One aspartate stands out at this site: it lies in a loop near the end of the target chain, and the starting nanobody hydrogen-bonds to it through both backbone and side chain. The target is a DUF306 domain-containing protein from Croceibacter, possibly just one domain of it. The structures and binding effects described here are all calculated, and would need experiments to confirm them.

The target sequence is: MKAILKISLILTIFCLYSCAETQQVLETTGRVQLDGTYTITTLNGDSVNGMTINFSGITKRVSGNGGCNQYFADYTLNNLTLSIGDIGATKKACPNLDNETELFEALANVGSYNSVGKSLTLYSKDNNDVLIEATEN

The starting nanobody, a 117-residue VHH, is: QVQLVESGGGLVQAGDSLRLSCAASGRTDSLKRMGWFRQAPGKERERVASISVRGGGTDYADSVKGRFTISRDNAKRTLYLQMNTLKPEDTAVYYCAAKKYASWSYWGQGTQVTVSS

Co-folded model of the target and the binder:
């Protein structure tokens, strides 16, 4: 009888933890505000080509092509406050690396976003100026 | 945080050349692009030319292509506009401008260029 009670208590605790983690996952999934693949159309107000940005709302990863290299980072999002972490990238040599470097610098300065229809705009954290404009694929 | 001061404007005859200068001071290390704008009396301000600080890429209005040349001396933090084959329609106040991101946020006071026929 004492061993059966101890086993039952342990099973009840596991069930409670599993339910709590299931609820946390569902709540996190239900709070996805930024998800999708976008073609970047402007960088610091200038037209650009060959740049993409993809947000995973589930994994909180951002990734894309910078015009030459593939890049990735983690991001955090609280309401409209967006922060992009350290950027990792492949290390190919290309003629347009200055544009790619400018993109990575812009991503490091992102502080907020606005998403309306297919349009995504990323704003600087220091003065709310436009850094990146993009269109959902 | 950034100050821009133009010089080199004046009165010239059609066909003449002028070189405008813009001295930049203050916290210029974050600037991404510099440019020249102009405003004729009764007209809206228009971009004449711009240059990327990092890569040196240039852009020109169609009305000045082949006649005007923008350049920058990084060591002196000075922007130039070489204006050749000037026309009376080039008469305007010329402004130096700079931007950190999308908005042209820093402006000089302007220098008058007058081209007589």
């Amino acid at each position: 009888m004492k061993a059966i009670l101890k086993i039952s208590l342990i099973l009840t605790i596991f069930c409670l933890y599993s339910c709590a983690e299931t609820q946390q996952v569902l709540e996190t999934t239900g709070r996805v505000q930024l998800d999708g693949t976008y073609t970047i159309t402007t960088l610091n107000g200038d037209s650009v080509n060959g740049m993409t940005i993809n947000f995973s709302g589930i994994t909180k990863r951002v990734s894309g092509n910078g015009g030459c290299n593939q890049y990735f980072a983690d991001y955090t999002l609280n309401n409209l406050t967006l922060s992009i972490g350290d950027i990792g990238a492949t290390k190919k040599a290309c003629p347009n690396l200055d544009n790619e470097t400018e993109l990575f610098e812009a991503l490091a300065n992102v502080g907020s976003y606005n998403s309306v229809g297919k349009s995504l705009t990323l704003y600087s954290k220091d003065n709310n100026d436009v850094l990146i404009e993009a269109t959902e694929n | 945080q950034v100050q821009l001061v133009e010089s080199g404007g004046g009165l010239v005859q059609a066909g003449d050349s002028l070189r405008l200068s813009c001295a930049a001071s203050g916290r210029t290390d974050s600037l991404k692009r510099m440019g020249w704008f102009r405003q004729a009396p009764g007209k809206e301000r228009e971009r004449v030319a711009s240059i990327s600080v990092r890569g040196g890429g240039t852009d020109y209005a169609d009305s000045v292509k082949g006649r005007f040349t923008i350049s920058r001396d990084n060591a002196k933090r000075t922007l130039y506009l070489q204006m050749n084959t000037l026309k009376p329609e080039d008469t305007a106040v010329y402004y130096c401008a700079a931007k950190k991101y999308a908005s042209w946020s820093y402006w000089g006071q302007g220098t008058q260029v007058t081209v007589s026929s």

Numbering runs sequentially along each chain and follows no antibody scheme. That aspartate is the target's Asp129, held by Ala102 and Ser103 of the binder's CDR3. Also in CDR3, Tyr101 lies across the same target loop and the flanking strand residues Ser124 and Leu131, while Lys100 pairs with the target's Asp126. The binder's Lys99 reaches a second loop at Asn44 and Asp46. Finally, Lys32 in CDR1 and Arg54 in CDR2 both form salt bridges with Glu105, on an acidic, helical part of the target. All mutations are in the binder, each made on the best design so far.

Looking at G55S/S103T, the predicted effect on binding is favorable. In CDR2, Gly55 only grazes the target's Asp98, whereas serine has a side chain to rest against it. In CDR3, Thr103 keeps the hydrogen bonds that serine makes to Asp129 and adds a methyl group, which may steady the loop. The two mutations arrive together, so neither can take the credit alone, and both are carried forward.

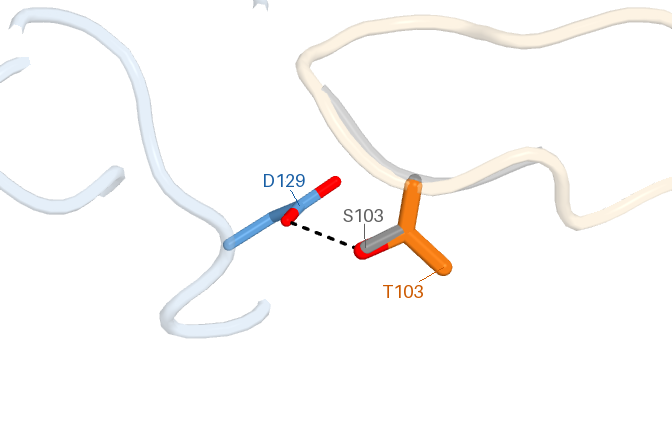
S103T beside the target's Asp129, with the old side chain in gray, the new one in orange and target residues in blue. In every panel, a dashed line is a polar contact in that particular model; the text goes by what most predictions agree on, which may be fewer bonds.

The T103H mutant is predicted to bind far worse. Threonine engages the target's Asp129 through both its backbone and its small hydroxyl side chain, but histidine cannot be placed with any confidence. The ring may be too bulky for so close an approach, though without a reliable model that is only a guess. Thr103 stays.

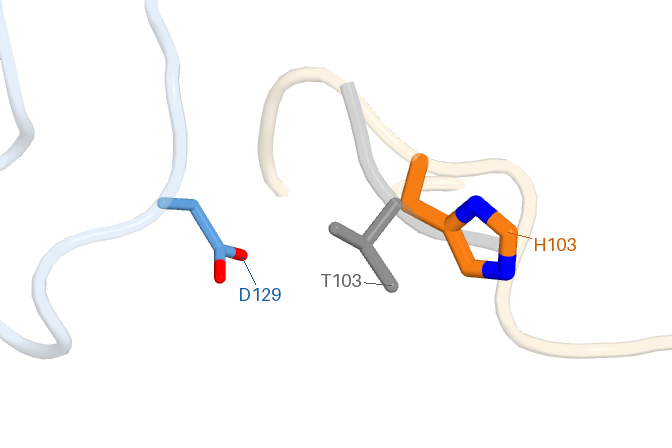
T103H and the target's Asp129.

Calculation places R54Q below the best design so far. Glutamine at this CDR2 position still lies against the target's Asp98, but the salt bridge to Glu105 is gone. That suggests the arginine's charge is useful against these acidic helical residues, and Arg54 is retained.

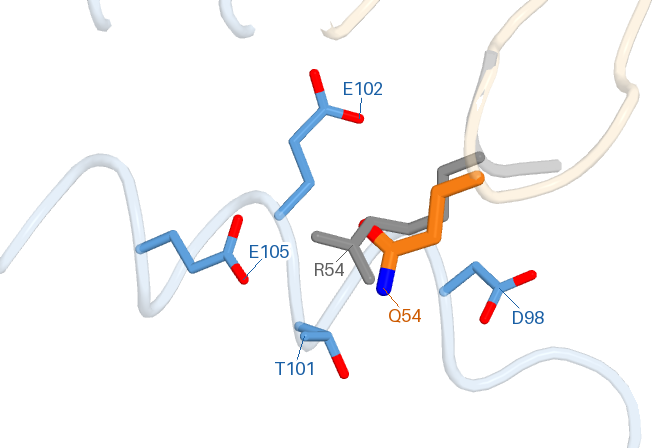
R54Q with the target's Asp98, Thr101, Glu102 and Glu105.

For S52K, the modelled change in binding is a gain. Ser52, in CDR2, has no consistent contact with the target, while the longer lysine reaches Asn99 and hydrogen-bonds to it. The binder's Arg33 also picks up a salt bridge with the target's Glu102. Extra reach and a positive charge both plausibly suit this acidic surface, and Lys52 is kept.

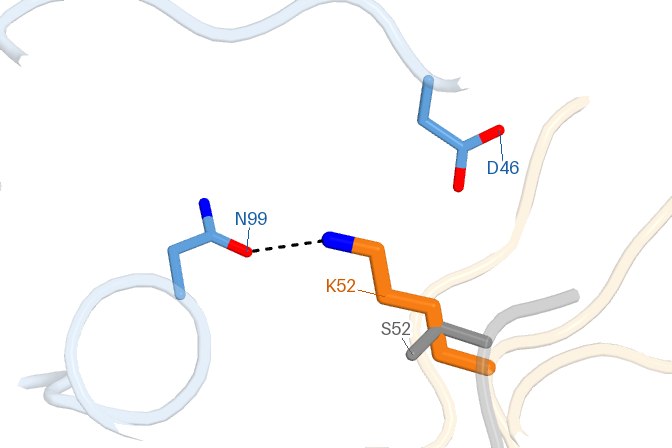
S52K with the target's Asp46 and Asn99.

With Y101F/T103R, the interface is expected to be much weaker. Tyr101 hydrogen-bonds to the target's Asp126 and packs from Ser124 through Asp126, Asn127 and Asp129 to Leu131. Phenylalanine, lacking the hydroxyl, keeps only Asp129 and Leu131. Arg103 preserves the backbone bond to Asp129, but its side chain merely lies against the aspartate, with no salt bridge to replace threonine's hydrogen bond. The binder's Arg33 also loses Glu102. Either mutation could be responsible, and neither is adopted.

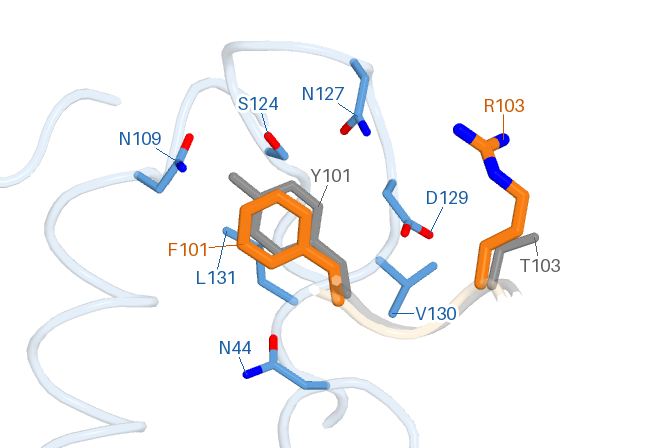
Y101F/T103R among the target's Asn44, Asn109, Ser124, Asn127, Asp129, Val130 and Leu131.

R33N comes out about level with the best design so far in predicted binding. Arg33, in CDR1, forms salt bridges with the target's Asp46 and Glu102, and asparagine offers just a hydrogen bond to Asp46. Its neighbors adjust: Lys52 leaves the target's Asn99 to pair with Asp46, and Arg54 settles against Asp98, although Ala102 loses contact with Asn44. The lysine may be making up for the missing charge. With no clear gain, Arg33 remains.

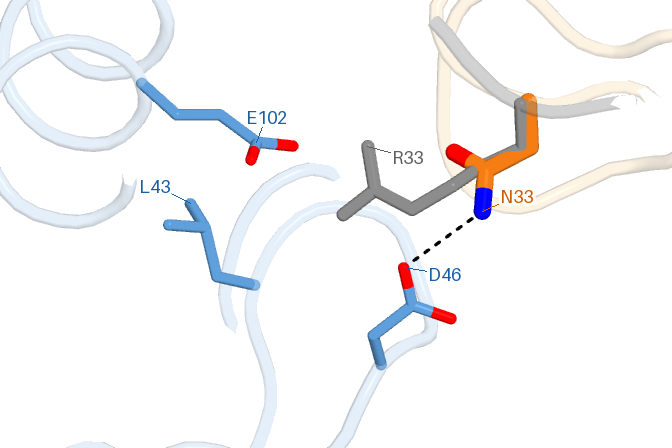
R33N with the target's Leu43, Asp46 and Glu102.

The prediction for Y101H is unfavorable. Histidine still packs on the target's Asp129 and Leu131 and finds hydrogen bonds to Asn44 and Asn109, but it gives up Ser124, Asp126 and Asn127. Next door, Lys100 loses its salt bridge with Asp126 and Ala102 comes away from Asn44. Farther off, Lys52 takes over Glu102 from Arg33, and Arg54 meets Asp98. The new bonds apparently cannot replace tyrosine's reach toward Asp126, so Tyr101 stays.

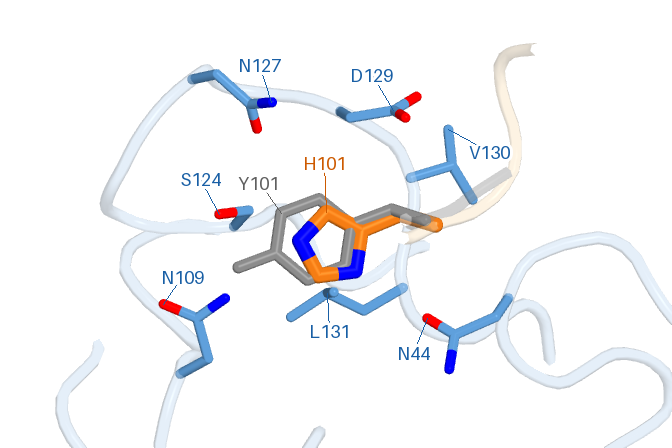
Y101H among the target's Asn44, Asn109, Ser124, Asn127, Asp129, Val130 and Leu131.

The S30I/A102S mutant is expected to bind about as well as its parent. Position 30, in CDR1, makes no lasting contact as either serine or isoleucine. Ser102 keeps alanine's backbone bond to the target's Asp129 and its packing on Val130. It no longer packs on Asn44, but hydrogen-bonds to the backbone of Gly45 and Val130. The target's Glu102 again passes from Arg33 to Lys52. This looks like an even trade, and the pair is set aside.

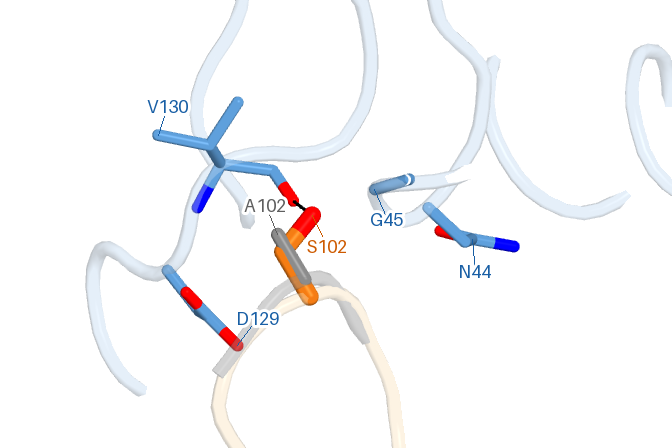
A102S with the target's Asn44, Gly45, Asp129 and Val130.

R33W falls far below the best design so far in predicted binding. Tryptophan packs on the target's Asp46 and hydrogen-bonds to it, replacing arginine's salt bridges, while Lys52 picks up Glu102. Asparagine also gives up the charge and is tolerated, so charge alone is not the explanation. More likely a large, mostly nonpolar ring sits poorly against a carboxylate. Arg33 is retained.

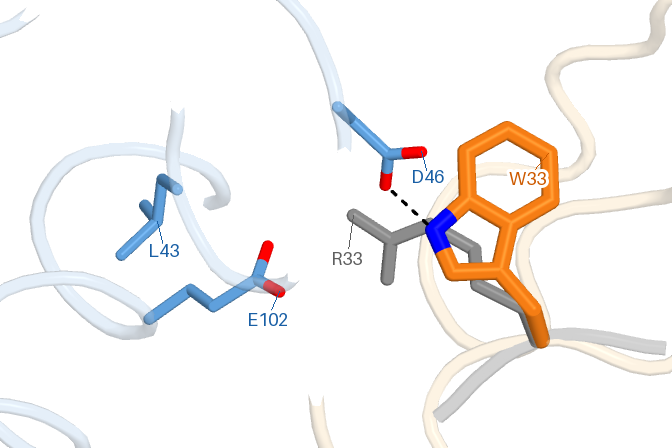
R33W with the target's Leu43, Asp46 and Glu102.

Turning to K52I/S55V, the computed effect is a loss of binding. Isoleucine cannot make the lysine's hydrogen bond to the target's Asn99 and finds no other regular partner, while Val55 rests on Asp98 much as serine does. The salt bridges from the binder's Arg33 to Glu102 and from Lys99 to Asp46 also disappear. The contacts point toward position 52, but the two mutations are not separated, and both are dropped.

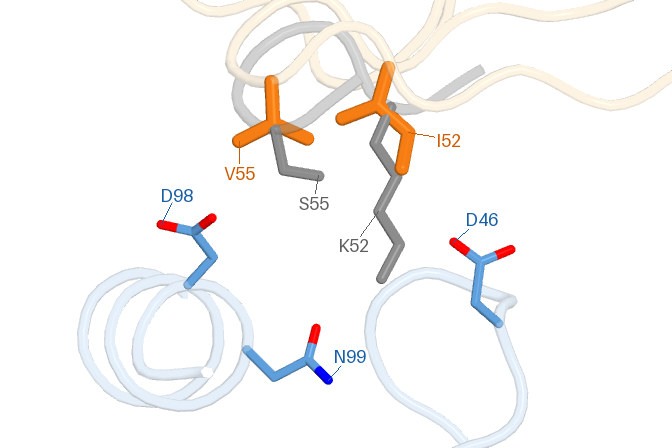
K52I/S55V with the target's Asp46, Asp98 and Asn99.

With K32V, the nanobody is predicted to bind better. This CDR1 mutation gives up a salt bridge with the target's Glu105, and valine packs on Asn44 instead. Lys52 takes over Glu102 from Arg33, and Arg54 gains contact with Asp98. Since Arg54 already pairs with Glu105, the lysine may have been largely redundant, leaving a compact side chain on Asn44 the better use of the position. Val32 is carried forward.

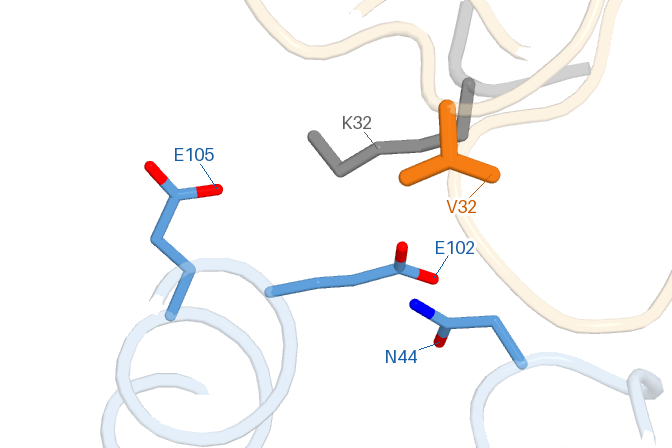
K32V with the target's Asn44, Glu102 and Glu105.

Calculated binding for K100R/S105N is about even with the best design so far. Arg100 maintains the lysine's salt bridge to the target's Asp126 and adds a hydrogen bond to Asn109. Farther along CDR3, Ser105 has no steady partner, and asparagine only brushes Asn127 and Asp129. The additions seem too marginal to matter, and the pair is not kept.

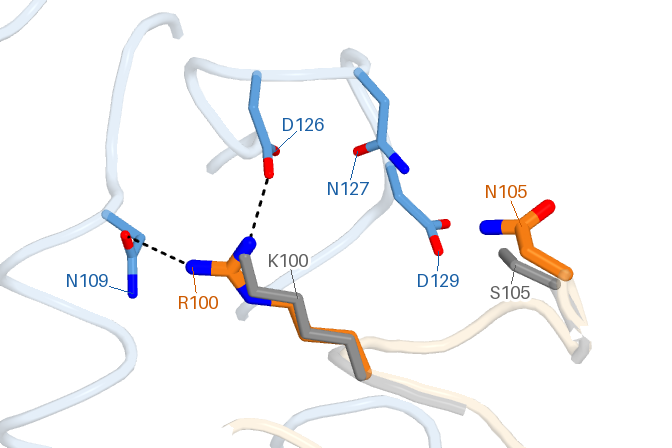
K100R/S105N with the target's Asn109, Asp126, Asn127 and Asp129.

For K100R alone, the predicted effect is neutral. Arginine again pairs with the target's Asp126, this time without the bond to Asn109. Either basic side chain appears to serve, and Lys100 stays.

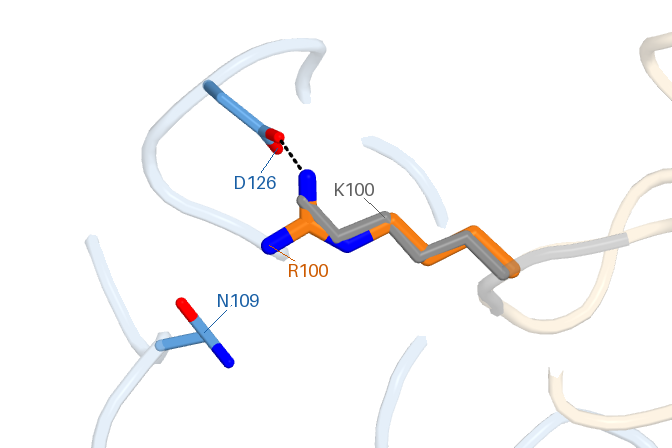
K100R with the target's Asn109 and Asp126.

The R33L mutant is modelled as binding far more weakly. In the current design Arg33 forms a salt bridge with the target's Asp46, which leucine scarcely reaches, and the binder's Ala102 loses its packing on Asn44. Taken with asparagine and tryptophan, this suggests that position 33 needs a polar partner for Asp46 without much hydrophobic bulk. Arg33 remains.

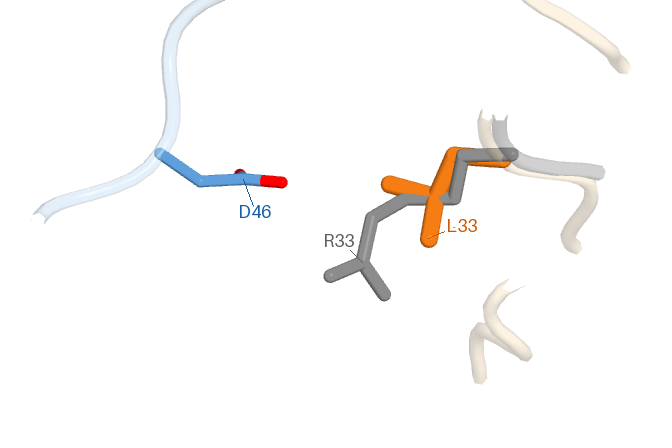
R33L and the target's Asp46.

S105N by itself ranks alongside the best design so far in expected binding. As before, asparagine just skims the target's Asn127 and Asp129, where serine makes no persistent contact. The position seems to lie at the rim of the interface, and Ser105 is left in place.

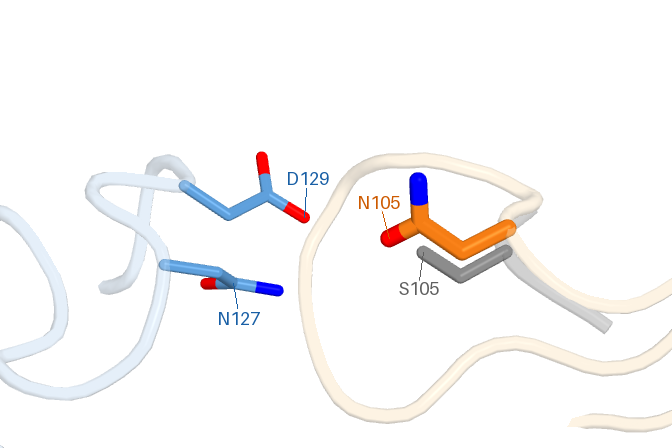
S105N with the target's Asn127 and Asp129.

For K100Y, the prediction is strongly unfavorable. Tyrosine swaps the salt bridge with the target's Asp126 for a hydrogen bond and packs on Asn127. The binder's neighboring Tyr101 loses its hold on both of those residues, gaining only a hydrogen bond to Asn109. The mutation probably costs twice, by removing a charge pair and by displacing the adjacent ring. Lys100 is retained.

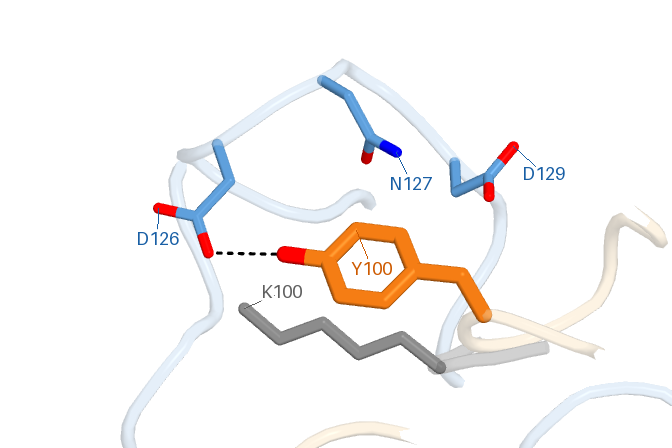
K100Y with the target's Asp126, Asn127 and Asp129.

V32A is computed to weaken binding. Alanine no longer packs on the target's Asn44 and makes only glancing contact with Glu102, while the binder's Lys52 loses its salt bridge to that glutamate. Valine's advantage therefore seems to involve its shape as well as the removal of a lysine, and Val32 stays.

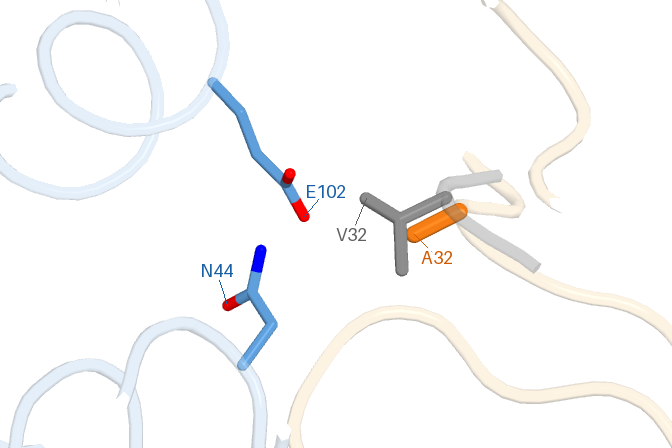
V32A with the target's Asn44 and Glu102.

The best design overall carries K32V/S52K/G55S/S103T. It is predicted to bind far better than the starting nanobody, and its interface is modelled with confidence.

Its sequence is: QVQLVESGGGLVQAGDSLRLSCAASGRTDSLVRMGWFRQAPGKERERVASIKVRSGGTDYADSVKGRFTISRDNAKRTLYLQMNTLKPEDTAVYYCAAKKYATWSYWGQGTQVTVSS

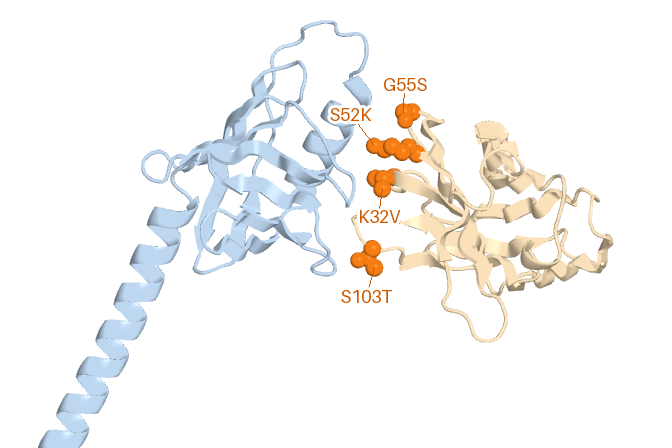
The final complex, with the target in pale blue, the binder in pale orange and the side chains that differ from the start as orange spheres.

Against this target, the predictions favor a CDR3 fitted closely to the loop around Asp129. That means lysine or arginine at binder position 100 to pair with Asp126, and tyrosine at 101 to span the loop and its flanking strands. Position 102 suits a small residue whose backbone bonds to Asp129 and Val130, and 103 a small hydroxyl side chain for Asp129. Tyrosine at 100, histidine at 101 or 103, and the Y101F/T103R combination are best avoided, while the changes tried at 30 and 105 offer no evident gain.

On the rest of the site, the predictions favor long basic side chains where they can reach acidic partners. Lysine at binder position 52 sits among the target's Asp46, Asn99 and Glu102, and arginine at 54 pairs with Glu105, with Ser55 resting on Asp98 nearby. Position 33 should offer Asp46 arginine or a small polar group such as asparagine, and should avoid leucine and tryptophan. Positive charge does not pay everywhere, however: at position 32, valine packed on the target's Asn44 is favored over both a salt-bridging lysine and the smaller alanine.